User: What is the target, and where does the binder sit?

Expert: It is a DUF4440 domain-containing protein from Glycomyces, possibly just one domain of it. The site is mostly strands, with adjoining loops and part of a helix, and mixes aromatic and charged side chains. The structures and all effects on binding are computed predictions, not measurements.

User: The target sequence is: MSIQSEVQAVAEVFTRALLANDAARIAEHFTDDWVYVGPDGMVAKADLIEWIATGRLAHHAMEAPGPEHTVTTRDALLVTCRRTSTGAWEGDPYTADEWITDLWIRSGDTWKCAFSQKTPA

The starting design, a minibinder, is: MSRESEEERERKRRIRELIRELRRLAREYERSDDPEERRRIAARIRELLRELRRLARAPPPEHVAFEPLLNDPDAEVNAGKLLRFADRVEKRL

Here is the predicted structure of the unmutated complex.
């Protein structure tokens, strides 16, 4: 199985965990020091996981309307795609249309997301 | 014309009003050297920002970015950050 296929399989499981809002399963897909970077700063792993676990953040739907772009090395993949999503923040519905880049690194016999960046589309 | 279309026009109109006022206040805050005036302007900015994020249906990063400002009455206002946020919301209209 190619590195791209391995990461694709892991990313599909991760997406299902996001849509299930399963904080423990989501956390398993991140490195301990994962951060997300947006236009206005950084979000730490612990904060994201707490928001999902407490229901402050809920994911409802996610779609990737276009192709993925990948940069592949032996032990890391940088994956960029456009993603549309809906959810709720503290009960208020939201929509997003973003370019998302994730860095997947090899972690034992699997892959973990070590870094994510989102820019508005 | 559907009822949803009319509601969407009203939402966008209100968003534009909030953006105009937010831009004005952010610039006034930046120009002010009076701590009392800055506190009053910041309080008004917090009010507008709460409503704007909700009406704009802002995604979580845009809520999180302003949590420090919204939850600490003594927090300084970052005018550049507010103006960039207003520009992003306006672009999405």
């Amino acid at each position: 199985m190619s590195i791209q296929s391995e990461v694709q399989a892991v990313a599909e499981v991760f997406t299902r965990a996001l849509l299930a809002n399963d904080a423990a399963r989501i956390a398993e897909h991140f490195t301990d020091d994962w951060v997300y970077v947006g236009p206005d700063g950084m979000v730490a792993k612990a904060d994201l996981i707490e928001w999902i676990a407490t229901g402050r953040l809920a994911h409802h739907a996610m779609e990737a309307p276009g192709p993925e772009h990948t940069v592949t090395t032996r032990d890391a993949l940088l994956v960029t795609c456009r993603r549309t999503s809906t959810g709720a923040w503290e009960g208020d519905p939201y929509t997003a249309d973003e370019w998302i880049t994730d860095l997947w690194i090899r972690s034992g016999d699997t892959w973990k997301c070590a870094f994510s960046q989102k820019t508005p589309a | 014309m559907s009822r949803e279309s009319e509601e969407e026009r009203e939402r966008k109109r209100r968003i534009r009003e909030l953006i105009r006022e937010l831009r004005r206040l952010a610039r006034e805050y930046e120009r002010s050297d009076d701590p009392e005036e800055r506190r009053r302007i910041a309080a008004r900015i917090r009010e507008l920002l709460r409503e704007l994020r909700r009406l704009a249906r802002a995604p979580p990063p845009e809520h999180v970015a302003f949590e420090p400002l919204l939850n600490d009455p003594d927090a300084e206002v970052n005018a550049g950050k507010l103006l960039r946020f207003a520009d992003r919301v306006e672009k999405r209209l």

The first step puts serine in place of the binder's Pro59, a loop residue against target Ala96, and phenylalanine in place of Val64, which rests on target Trp51 and Trp89 from helix 3. What is the impact on binding strength?

Expert: Predicted strength falls sharply, and the binder has no reliable placement. Phenylalanine may crowd the tryptophans, or serine may loosen the loop. The starting design stays.

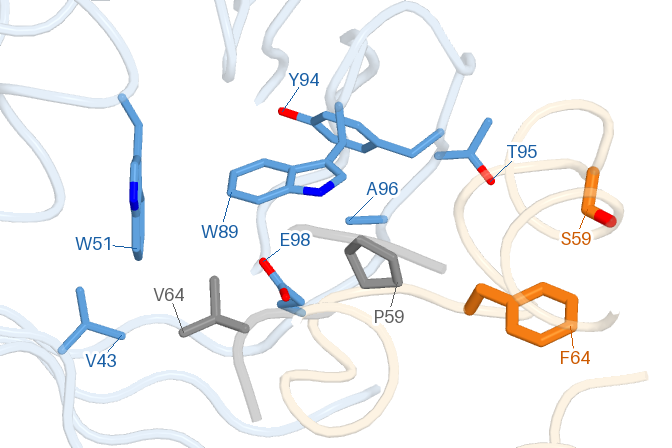
Ser59 and Phe64 overlaid on the earlier pose near target Trp51, Trp89 and Ala96, with old side chains gray, new ones orange and target residues blue. The close-ups each come from a single predicted structure, whose polar contacts are dashed; some don't hold up in repeat predictions, and the text doesn't count them.

User: Does affinity improve with leucine in place of both Pro60 and His63? In helix 3, both contact target Trp89, and Pro60 also meets target Leu57 and Tyr94.

Expert: No, predicted affinity drops steeply, with no trustworthy pose. Leucine is hydrophobic, but may not reproduce the fit of either ring.

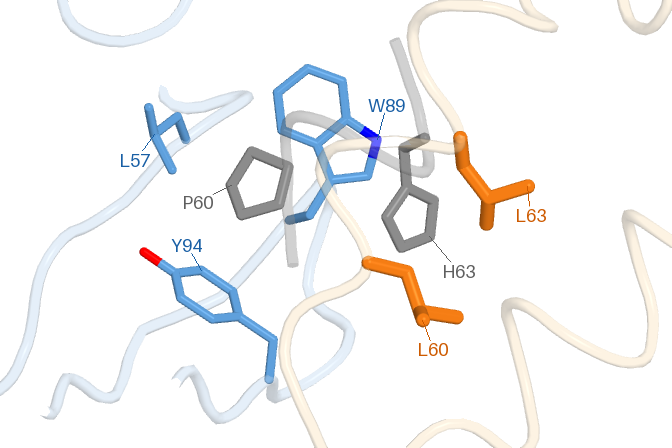
Leu60 and Leu63 overlaid on the earlier pose, with target Leu57, Trp89 and Tyr94.

User: Arg54, in helix 2, grazes target Asp92. Does tyrosine in place of Arg54 make the binder stick better?

Expert: No, modelled binding is far worse and the placement becomes uncertain. So faint a contact hardly explains this, though a bulky, rigid ring may fit poorly here.

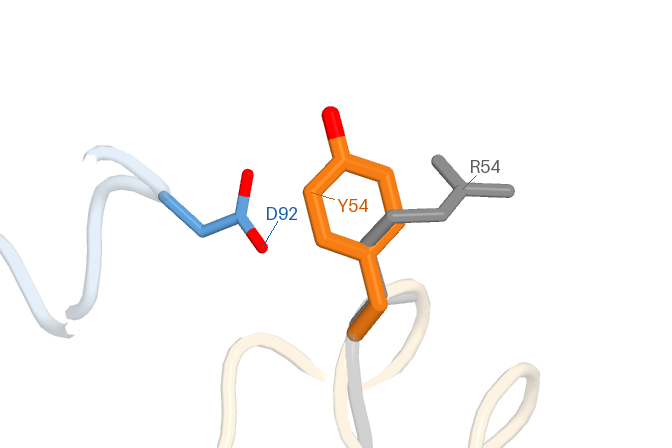
Tyr54 overlaid on the earlier pose, with target Asp92.

User: Is glutamate in place of Arg40, with lysine in place of Asn71, an improvement or a regression? These sit in helices 2 and 3, without steady target contacts.

Expert: A predicted improvement, making this the best design so far. Glu40 stays off the interface and Lys71 lies near the like-charged target Arg56, so the contacts do not explain the gain.

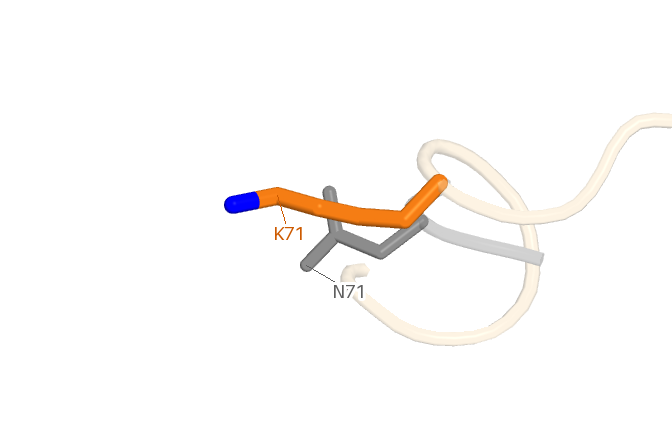
Lys71, with no target residue close enough to draw.

User: What does glutamate in place of Arg44, also off the interface in helix 2, do to binding strength?

Expert: Predicted strength is essentially unaffected. Glu44 makes no lasting contact either, which probably explains why the charge reversal matters little. It is not kept.

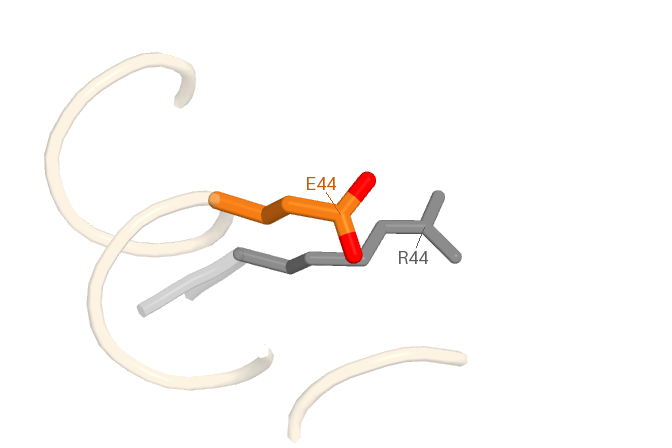
Glu44, with no target residue within drawing range.

User: Does affinity improve if that mutation is paired with arginine in place of Glu6, a helix 1 residue clear of the target?

Expert: No, computed affinity is steady. Neither new side chain engages the target, and neither is carried forward.

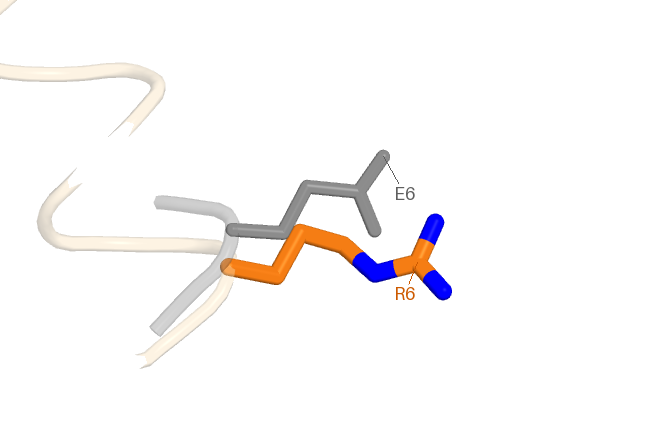
Arg6, with no target residue near enough to show.

User: Does the binder stick better with histidine in place of Pro60 and glutamine in place of Arg88? Pro60 fills its hydrophobic patch, while Arg88, in helix 4, lies against target Pro39 and forms a salt bridge with target Asp40.

Expert: No, predicted binding is much worse, with no dependable pose. Neutral glutamine cannot keep the salt bridge and histidine may misfit the patch, but their effects cannot be separated.

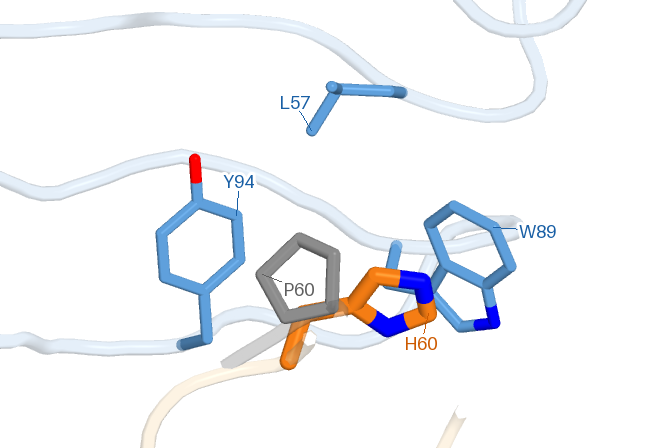
His60 overlaid on the earlier pose, with target Leu57, Trp89 and Tyr94.

User: In the loop, Arg57 leans on target Tyr94 and Pro59 on target Ala96. How does isoleucine in place of Arg57, with leucine in place of Pro59, compare with the best design so far?

Expert: It is a large predicted regression, again without a credible placement. Either side chain could disturb how the loop lies along the target strand.

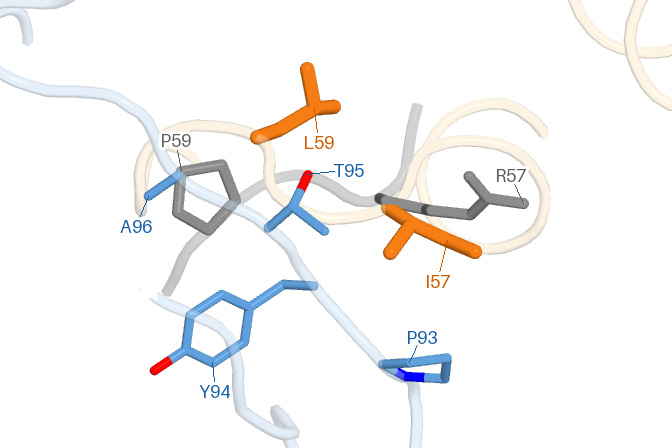
Ile57 and Leu59 overlaid on the earlier pose, with target Tyr94, Thr95 and Ala96.

User: What is the impact of valine in place of Ala26 and leucine in place of Arg53? They sit in helices 1 and 2, with no persistent target contact.

Expert: Predicted strength increases, and both are carried forward. Neither engages the target, and the binder's Glu62 now approaches the like-charged target Asp40. Better packing within the binder is possible, but the contacts offer no explanation.

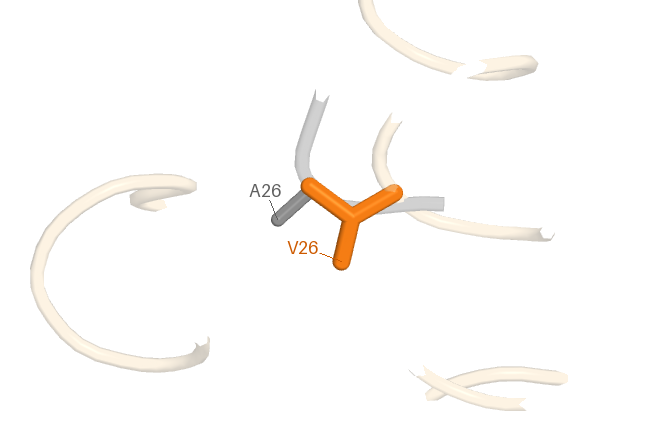
Val26, with no target residue close enough to draw.

User: Does affinity improve with asparagine in place of His63 and valine in place of Glu67? His63 rests on target Trp89, and Glu67, also in helix 3, forms a salt bridge with target Arg56 near target Glu90.

Expert: No, predicted affinity drops and the binder sits differently. Asn63 meets target Asp40 instead, and Val67 has no steady partner. Losing the ring contact, the salt bridge or both probably lets the helix shift.

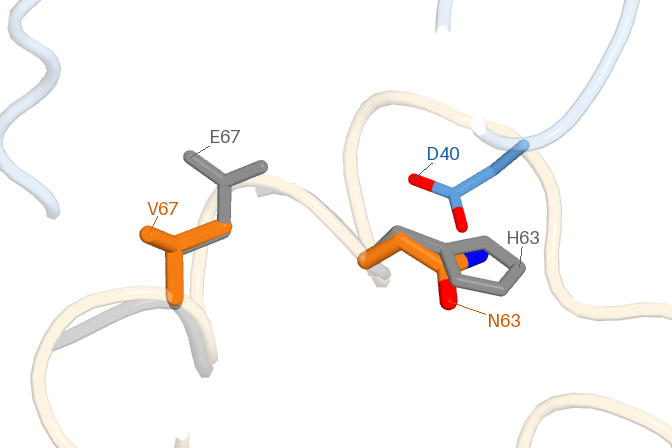
Asn63 and Val67 with target Asp40, the old binder overlaid on the new pose.

User: Ala58, in the loop, just brushes target Tyr94. Does isoleucine in place of Ala58 help the binder stick?

Expert: No, modelled binding is worse. Ile58 still only brushes that tyrosine, although the binder's Pro59 gains contact with target Tyr94 and Ala96. A branched side chain may suit the loop's shape less well.

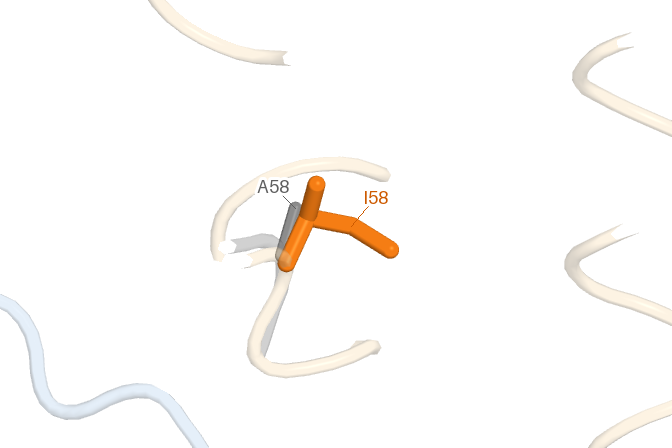
Ile58, with no target residue within drawing range.

User: Pro61, in helix 3, lies against target Tyr36. Is aspartate in place of Pro61 an improvement or a regression?

Expert: A predicted improvement, giving a new best design so far. Asp61 forms a salt bridge with target Lys118, which likely outweighs its closeness to the negative target Asp40.

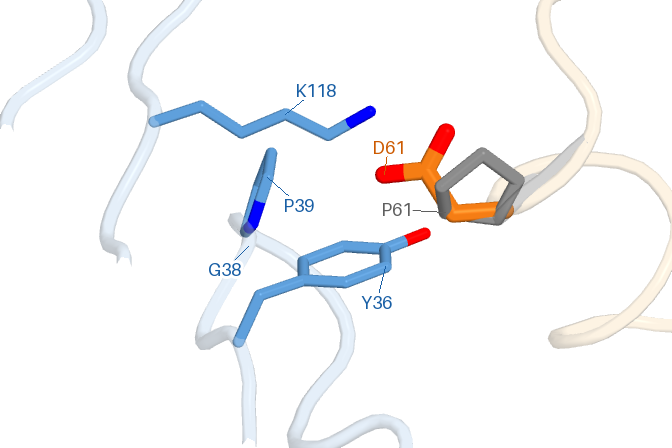
Asp61 with target Tyr36, Pro39 and Lys118.

User: Pro59 now only skims target Tyr94, Thr95 and Ala96, while His63 contacts target Trp89. What do glycine in place of Pro59 and glutamine in place of His63 do?

Expert: Predicted binding strength decreases. Gly59 grazes only the tyrosine and Gln63 still meets the tryptophan, while the binder's Asp61 gains packing and a hydrogen bond with target Tyr36. A floppier loop or the lost histidine ring could be responsible.

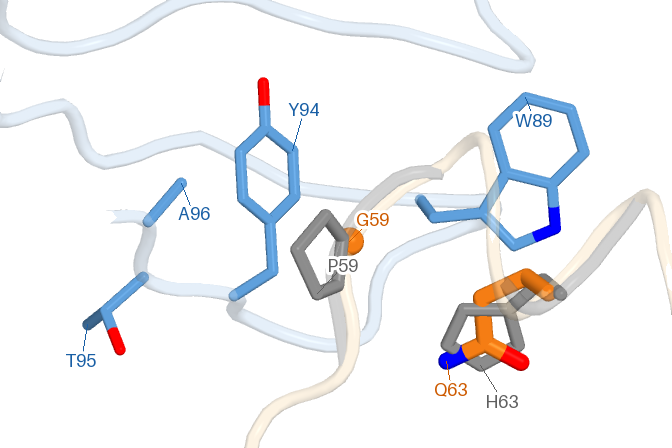
Gly59 and Gln63 with target Trp89, Tyr94, Thr95 and Ala96.

User: Does affinity improve with lysine in place of Pro60, in the hydrophobic patch, and tryptophan in place of Lys91, off the interface in helix 4?

Expert: No, computed affinity drops heavily. Lys60 touches target Tyr36, Leu57 and Trp89 but loses target Tyr94, and Trp91 scarcely reaches target Ala121. The likelier culprit is the positive charge, set among nonpolar groups and near target Lys118.

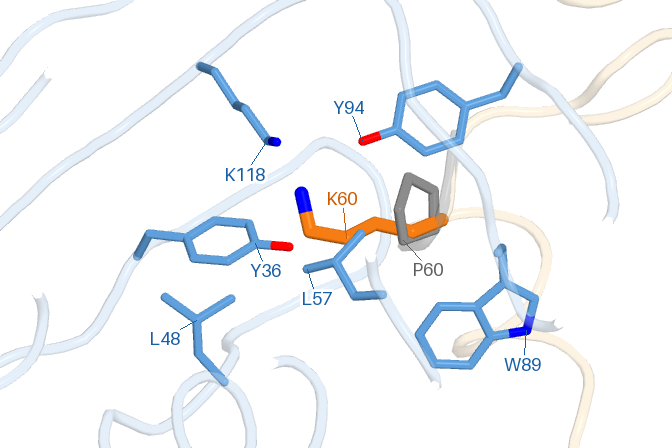
Lys60 with target Tyr36, Leu57, Trp89, Tyr94 and Lys118.

User: Does the binder stick better with tyrosine in place of Ala58 and histidine in place of Pro60? Both touch target Tyr94, the alanine only faintly.

Expert: No, predicted binding is far worse. Tyr58 remains a faint contact. His60 hydrogen-bonds to target Tyr36 and packs against it and target Trp51, Leu57 and Trp89, but loses target Tyr94. New contacts apparently cannot offset losing proline's fit, adding bulk to the loop, or both.

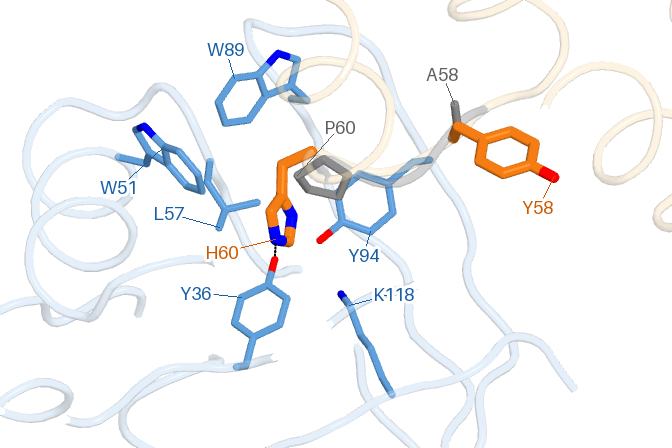
Tyr58 and His60 with target Tyr36, Trp51, Leu57, Trp89 and Tyr94.

User: Is valine in place of both Arg54 and Pro59 an improvement or a regression? Arg54 grazes target Asp92, and Pro59 skims the target strand from Tyr94 to Ala96.

Expert: A predicted improvement, and both are kept. Val54 still grazes the aspartate, while Val59 settles against target Ala96. A compact hydrophobic side chain plausibly suits that small nonpolar partner, though either mutation could supply the gain.

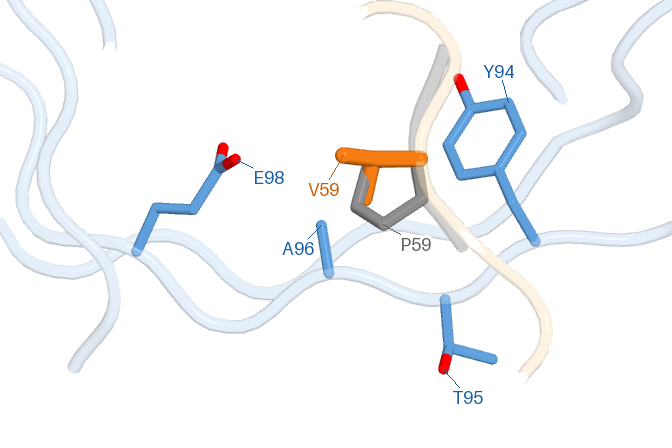
Val59 with target Tyr94, Thr95, Ala96 and Glu98.

User: Asp61 now packs against and hydrogen-bonds to target Tyr36, besides pairing with target Lys118. What is the impact of tyrosine in place of Asp61?

Expert: Predicted strength decreases. Tyr61 lies against target Tyr36, Pro39 and Lys118 and hydrogen-bonds to target Glu98. That broader contact seems worth less than the aspartate's salt bridge and hydrogen bond.

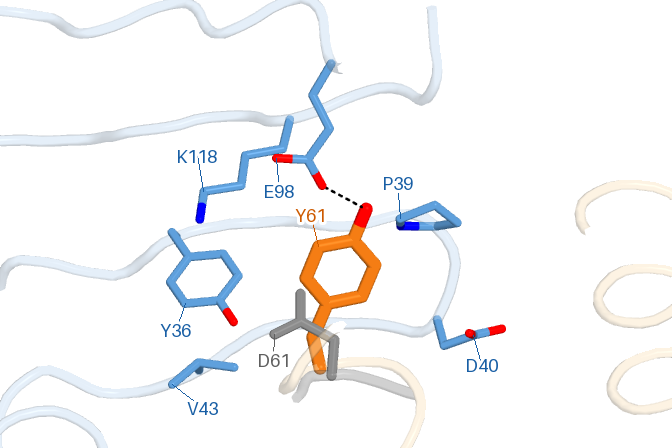
Tyr61 with target Tyr36, Pro39, Glu98 and Lys118.

User: Does affinity improve with glycine in place of Pro60 and phenylalanine in place of Asp61, the residues facing the hydrophobic patch and target Lys118?

Expert: No, predicted affinity plunges, and no convincing pose emerges. Glycine leaves no side chain for the patch and phenylalanine has no charge for the lysine, so both may contribute.

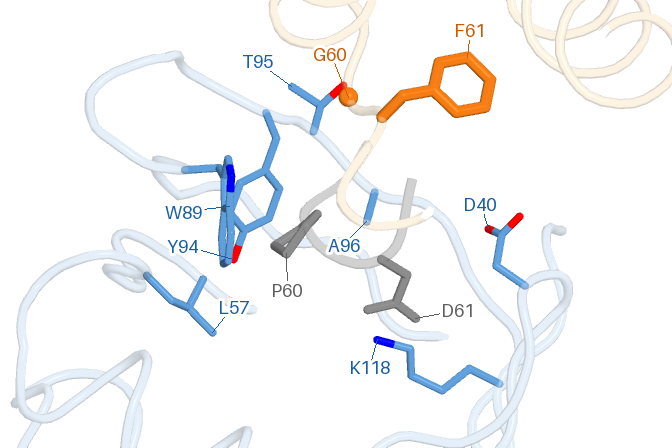
Gly60 and Phe61 overlaid on the earlier pose, with target Leu57, Trp89, Tyr94 and Lys118.

User: Ala58 brushes target Tyr94, and Glu62, in helix 3, is near target Asp40. Do glycine in place of Ala58 and aspartate in place of Glu62 help the binder stick?

Expert: No, modelled binding is worse. Those contacts persist, and the binder's Asp61 now nears the like-charged target Glu98. That repulsion or a looser backbone may be the cost.

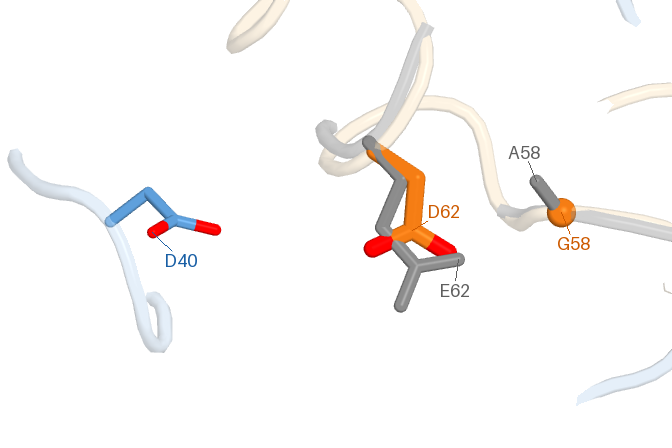
Gly58 and Asp62 with target Asp40.

User: Which design is best overall?

Expert: The one carrying Val26, Glu40, Leu53, Val54, Val59, Asp61 and Lys71. It is predicted to bind far better than the start, with a confidently modelled interface.

Its sequence is: MSRESEEERERKRRIRELIRELRRLVREYERSDDPEERREIAARIRELLRELLVLARAVPDEHVAFEPLLKDPDAEVNAGKLLRFADRVEKRL

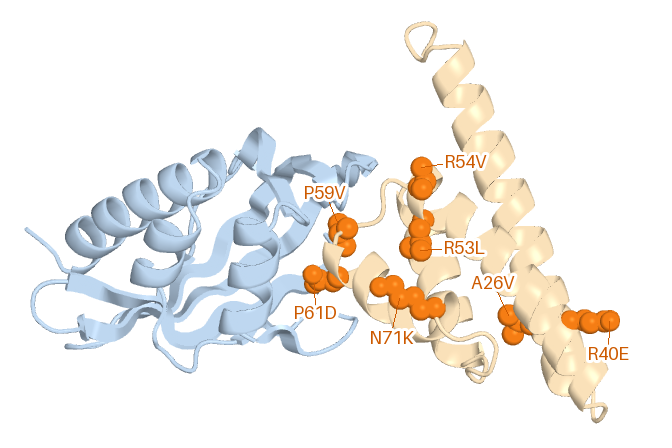
The final complex, with the target pale blue, the binder pale orange and side chains that differ from the start as orange spheres.

User: What does this target want from a binder?

Expert: The predictions favor compact side chains on its hydrophobic patch: Pro60 against target Leu57, Trp89 and Tyr94, and Val64 against target Trp51 and Trp89, with the ring of His63 alongside. Every variant replacing Pro60 fares far worse, though each also carries another mutation.

Around that patch they favor complementary charges, most clearly Asp61, which pairs with target Lys118 and hydrogen-bonds to target Tyr36. The best design also keeps Glu67 opposite target Arg56 and Arg88 opposite target Asp40, though neither is tested alone. In the loop, it has Arg57 on target Tyr94 with a backbone hydrogen bond to target Thr95, a small Ala58, and Val59 on target Ala96.

The predictions argue against tyrosine at binder position 54 or 61 and isoleucine at 58. Less firmly, they argue against glycine at 58 to 60, positive charge in the hydrophobic patch, and trading a salt bridge for extra bulk.